# Fitting an antibody to the ribonuclease P protein

An aspartate on a helix is the most distinctive residue of this site, because both antibody chains converge on it. It belongs to our target, the ribonuclease P protein component from Planctomycetota. The structures and binding outcomes described here are computed predictions, and none comes from an assay.

The target sequence: MDTIRYTFTKAERLLRKKEFDKVFDEGTVFKNKFLVLYVAPGAQKCSRMGLVVSKKIGNAVRRNRVKRLLREVFRLNKNRLTVPVDIVIIPRNTFTSSLKLFDISAGFQQAIHQINKNFANEIHHN

The starting antibody Fv: VH: QVQLQQSGPRLVRPSQTLSLTCAISGDTDAALGGFGSWIRQSPSRGLEWLGRTVLLLPGSNEYAVSVKSRITVNPDTSRNQFTLQLNSVTPEDTALYYCARKGDGRYQDGFAYWGQGTLVTVSS VL: QSALTQPASVSGSPGQSITISCTGTSSDVGNLKYITWYQQHPDKAPKVLLYYVSNRPSGVSSRFSGSKSGNTASLTISGLQAEDQADYHCSSYVSIGVYVFGGGTKLTVL

Numbering runs sequentially along each chain. Antibody residues are marked heavy or light, and unmarked residues belong to the target. Each candidate is made from, and compared with, the best design so far, called the parent.

Our aspartate is D25, on a helix with D21, F24 and E26. The site also includes strands carrying V29, Y38, V52 and I90, and another helix bearing F119 and E122.

## Around D25 and the neighbouring strand

What happens with F to Y at heavy position 35, in CDR-H1, plus G to P at heavy position 105, in CDR-H3? Predicted binding is weaker. The tyrosine hydrogen-bonds to D25 but gives up the packing against D21. The proline settles against G27 and T28, while its neighbours lose backbone hydrogen bonds to T28 and V29, perhaps because the loop stiffens. Either mutation could be responsible.

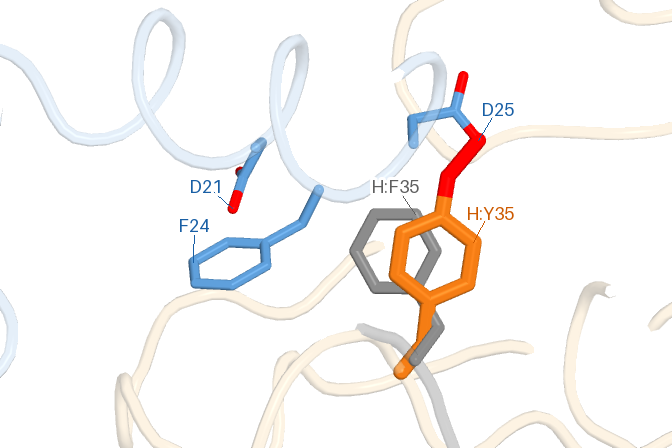
F to Y at heavy position 35 near D21, F24 and D25, with the old side chain gray, the new one orange and target residues blue. These views use one predicted model apiece and draw its polar contacts as dashes; some don't hold up in repeat predictions, and the text doesn't count them.

How about R to T at heavy position 106, in CDR-H3, with G to R at light position 97, in CDR-L3? This is a predicted loss. Threonine gives up the old arginine's salt bridge to E122 and its packing against P41 and F119. Light R97 trades a backbone hydrogen bond to D25 for a salt bridge, but the antibody shifts and heavy D104 lets go of V29.

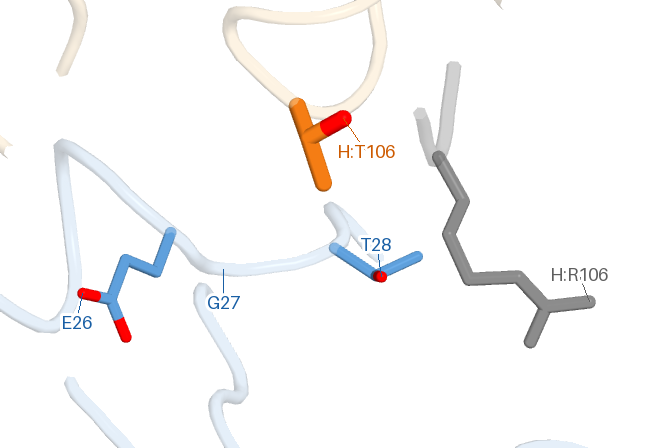
R to T at heavy position 106 near E26, G27 and T28, with the old binder laid onto the new pose.

And R to T at heavy position 106 alone? It is predicted to be neutral, although the same arginine contacts disappear. They seem dispensable, which points to light R97 as the burden in the previous pair. The starting design remains the parent.

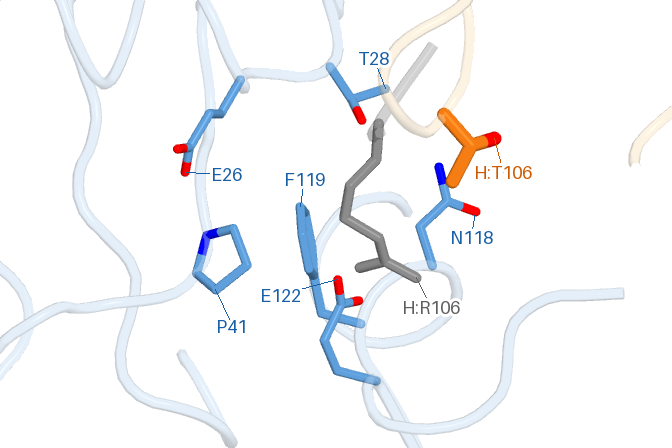
R to T at heavy position 106, shown with T28, P41, F119 and E122.

What does F to N at heavy position 35 do? This candidate is predicted to bind more tightly and becomes the parent. A hydrogen bond to D25 replaces the ring's packing against D21 and D25. Heavy R52 gains a salt bridge to D25, though framework bonds to K56 are lost. A smaller side chain may give polar neighbours better access to the acidic helix.

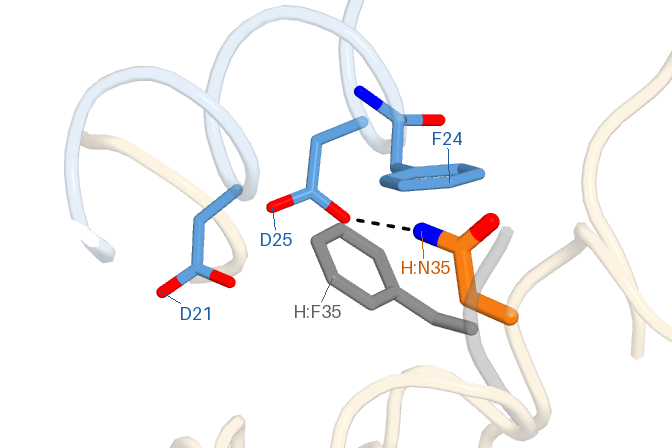
F to N at heavy position 35 beside D21, F24 and D25.

What follows from G to P at heavy position 59, in CDR-H2, with Y to R at light position 99, in CDR-L3? Predicted binding is far weaker. The original residues only graze K17 and D25, respectively. The new complex cannot be modelled reliably, so contacts offer no explanation.

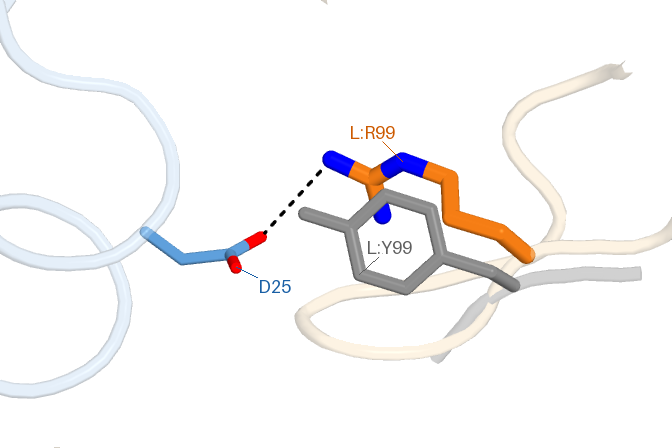
Y to R at light position 99, shown with D25.

## The E122 helix and the hydrophobic patch

How does CDR-H3 take R to E at heavy position 106 together with Y to L at heavy position 107? The predicted loss is large. The old pair rests against T28, N118 and E122, whereas neither replacement keeps a lasting contact. Since threonine is tolerated at heavy position 106, repulsion between the new glutamate and E122 is plausible, though the leucine may contribute.

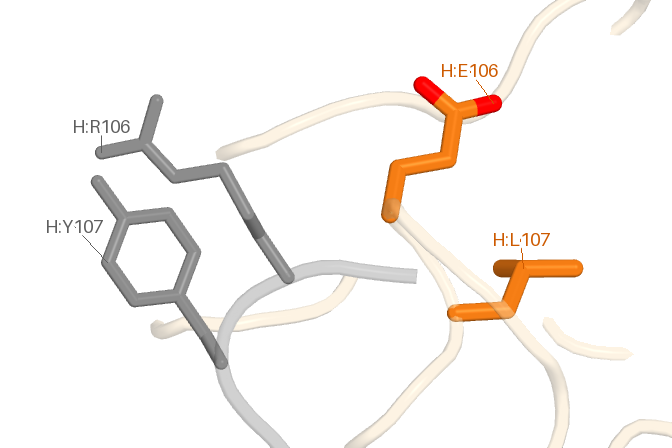
R to E at heavy position 106 and Y to L at heavy position 107, with the old binder laid onto the new pose.

What about L to N at heavy position 56, in CDR-H2? We expect a weaker binder. Leucine lies against both V52 and I90, while asparagine keeps only V52. A polar amide probably suits this greasy patch poorly, and hydrogen bonds gained elsewhere do not compensate.

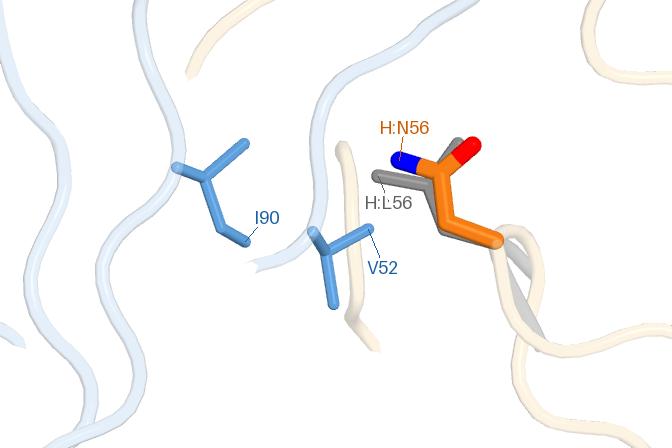
L to N at heavy position 56 beside V52 and I90.

Where does Y to R at heavy position 107, with Y to K at light position 93 in CDR-L3, take us? Predicted binding is stronger, and both mutations enter the parent. Light K93 forms a salt bridge with D25, replacing tyrosine's packing and its hydrogen bond to E26. Heavy R107 only brushes E122, where tyrosine had packed, and heavy R101 gains a hydrogen bond to Y38. Positive charge plausibly suits these acidic surfaces, but neither mutation can claim the credit alone.

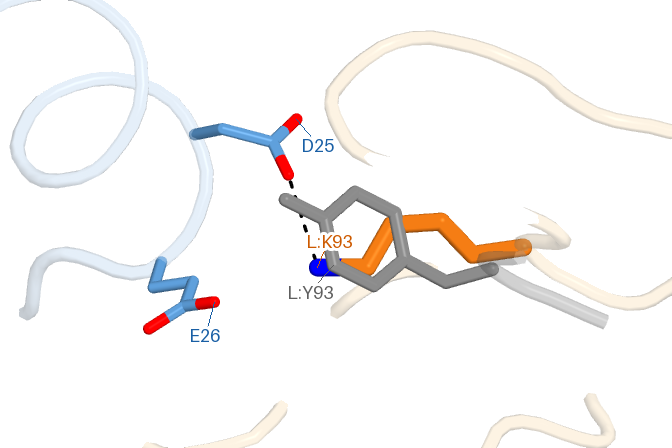
Y to K at light position 93 beside D25 and E26.

## From D21 across F24 to Y38

In CDR-H2, what comes of R to Q at heavy position 52 and S to P at heavy position 60? The candidate is predicted to bind more weakly. Glutamine loses the salt bridge to D21. Heavy P60 gains a backbone hydrogen bond to K17, but heavy P58 loses its own, leaving the missing charge as a reasonable suspect.

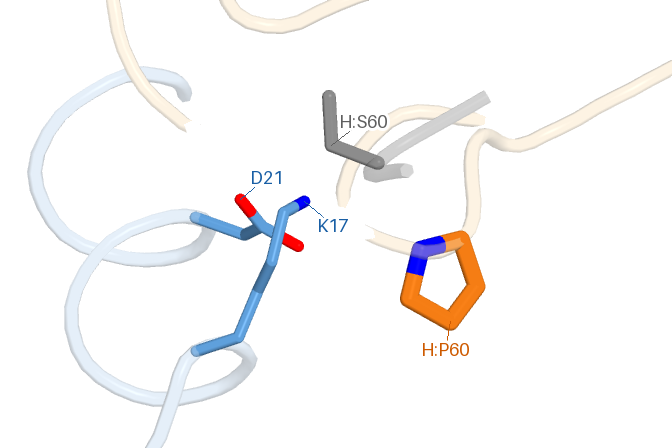
S to P at heavy position 60 near K17 and D21.

In CDR-H1, what of G to R at heavy position 33 and G to K at heavy position 34? Together they are predicted to be strongly deleterious. The arginine hardly engages Y38. The lysine reaches F24, Y38 and the G27 backbone, but glycine's backbone bond to Y38 disappears and heavy V54 leaves F24. Long side chains may distort this closely fitted loop.

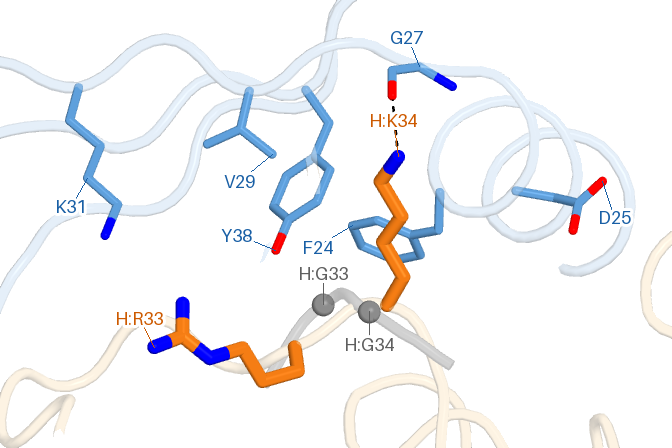
G to R at heavy position 33 and G to K at heavy position 34, near F24, G27 and Y38.

How does R to I at heavy position 101, in CDR-H3, fare with I to H at light position 96, in CDR-L3? Predicted binding weakens. Histidine retains the packing against K22 and D25, reaches D21 and hydrogen-bonds to D25. Heavy I101, however, cannot make arginine's hydrogen bond to Y38. That may be the cost, although the pair does not isolate it.

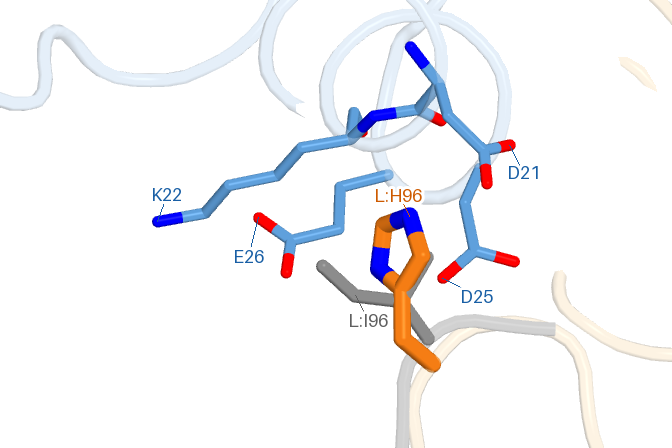
I to H at light position 96 among D21, K22, D25 and E26.

What is the effect of I to L at light position 35, in CDR-L1? Predicted binding is about the same, so the parent stays. Neither residue makes steady contact with the target, and their chemistry is very similar.

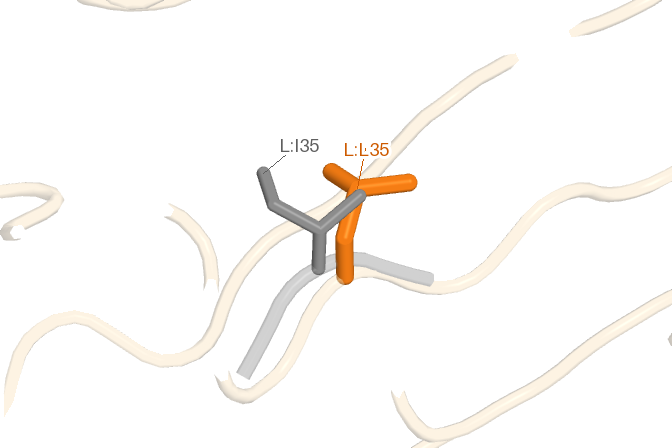
I to L at light position 35, with no target residue close enough to draw.

What if we combine N to P at heavy position 35 with V to P at heavy position 54, in CDR-H2? The pair is predicted to be neutral and is not kept. Heavy P35 only skims the helix, as asparagine does in this parent. Valine's packing against F24 goes, perhaps offset by heavy L57 reaching V52.

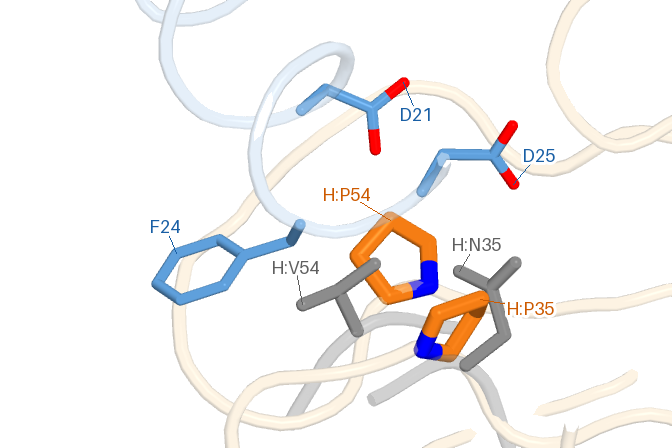
N to P at heavy position 35 and V to P at heavy position 54, near D21, F24 and D25.

## The acidic surfaces facing CDR-H3 and CDR-L3

How about D to N at heavy position 109 with I to V at light position 96? Predicted binding is essentially unchanged, and the parent stands. Asparagine removes a negative charge near D25 and hydrogen-bonds to its backbone. Valine keeps isoleucine's packing and adds D21. These contacts look helpful, so they do not explain the flat result.

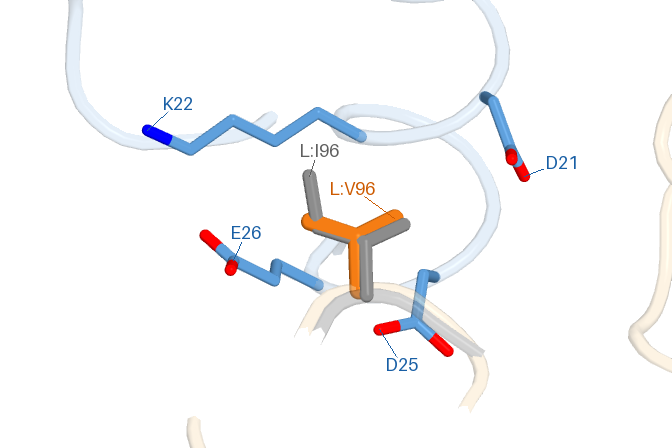
I to V at light position 96 among D21, K22, D25 and E26.

What happens when R to E at heavy position 106 meets G to R at light position 97? This candidate is expected to be a much weaker binder. Glutamate abandons T28, F119 and E122. Light R97 pairs with D21 in place of the backbone bond to D25, and the antibody shifts. Both mutations appear in earlier predicted losses, so both may contribute.

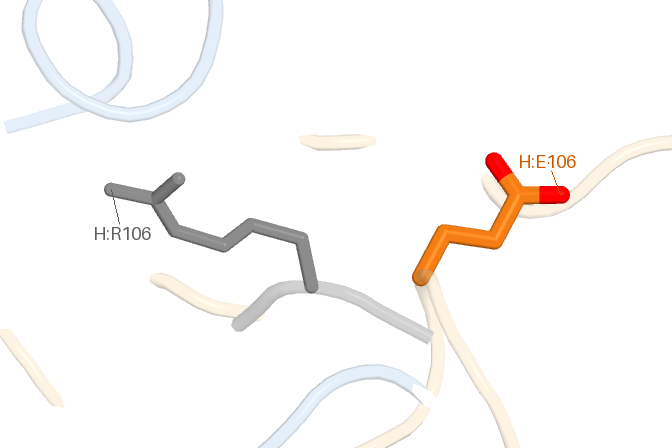
R to E at heavy position 106, with the old binder laid onto the new pose.

## The hydrophobic patch and the edges of the site

What do we get from N to P at heavy position 35 with L to Y at heavy position 56? We get a predicted gain and a new parent. Proline rests against F24, where asparagine had only grazed D25. Tyrosine preserves leucine's contacts with F24, V52 and I90. CDR-H1 also adjusts, as heavy A30 reaches I90 and heavy D29 switches its salt bridge from R92 to K56. Together, the mutations may cover the nonpolar surface more fully.

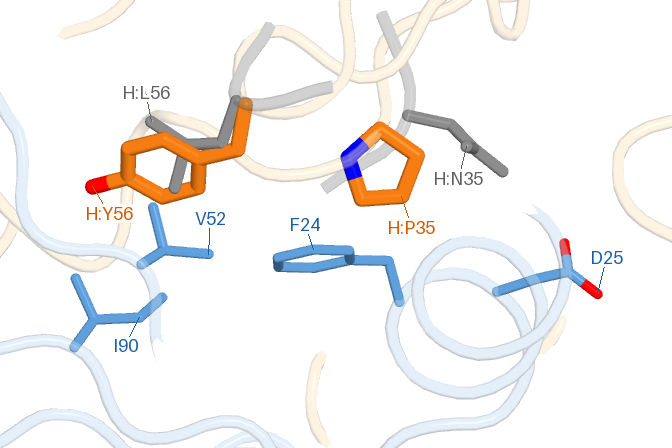
N to P at heavy position 35 and L to Y at heavy position 56, with F24, D25, V52 and I90.

And T to D at heavy position 28, in CDR-H1, with R to L at heavy position 106? Predicted binding holds level, so neither is carried forward. Aspartate adds a salt bridge to the existing packing against R92. Leucine keeps F119 and gains a backbone bond to target T28, but loses the salt bridge to E122. These effects may cancel, or each may be small.

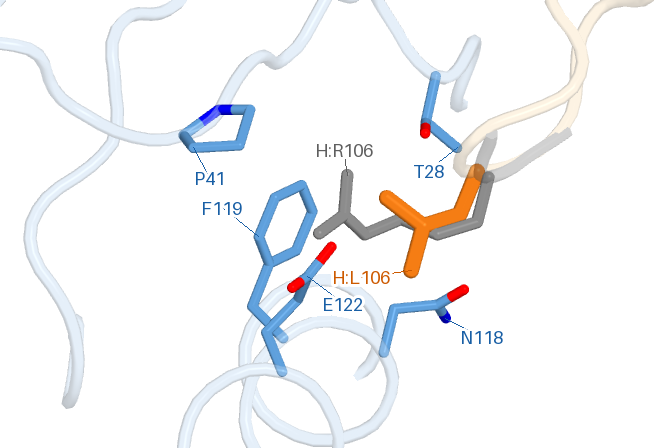
R to L at heavy position 106, shown with target T28, P41, F119 and E122.

## The whole interface

The best design carries heavy P35, heavy Y56, heavy R107 and light K93. It is predicted to bind far more tightly than the start, with a confidently modelled interface.

Its sequence: VH: QVQLQQSGPRLVRPSQTLSLTCAISGDTDAALGGPGSWIRQSPSRGLEWLGRTVLYLPGSNEYAVSVKSRITVNPDTSRNQFTLQLNSVTPEDTALYYCARKGDGRRQDGFAYWGQGTLVTVSS VL: QSALTQPASVSGSPGQSITISCTGTSSDVGNLKYITWYQQHPDKAPKVLLYYVSNRPSGVSSRFSGSKSGNTASLTISGLQAEDQADYHCSSKVSIGVYVFGGGTKLTVL

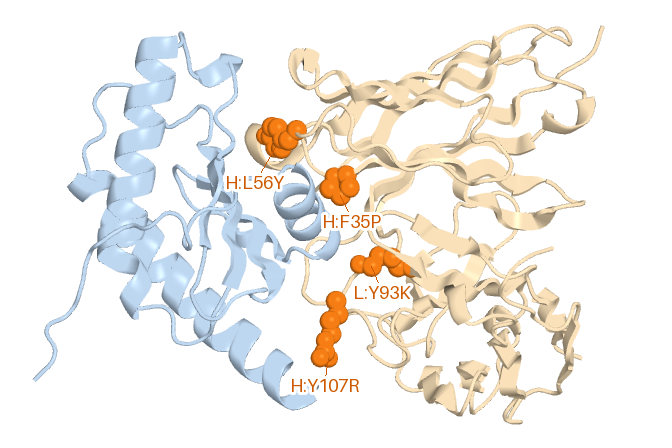
The final complex, with the target pale blue, the binder pale orange and side chains that differ from the start as orange spheres.

What, then, does this target want? The predictions favor well-placed positive charges facing its acids: heavy R52 at D21, light K93 at D25 and heavy R107 at E122. They favor a large, mostly nonpolar side chain at heavy position 56, over F24, V52 and I90, and a compact one at heavy position 35. The favored design also keeps hydrogen bonds from heavy R101 to Y38 and between the backbones of heavy D104 and V29.

Heavy position 106 accepts uncharged residues, but the predictions argue against glutamate there, and against asparagine at heavy position 56. Positive charge is not welcome everywhere, either. Candidates that replace glycine at heavy positions 33, 34, 59 or 105, or light position 97, with a long basic residue or proline all show predicted losses. That evidence comes from paired mutations, but it favors leaving those glycines in place.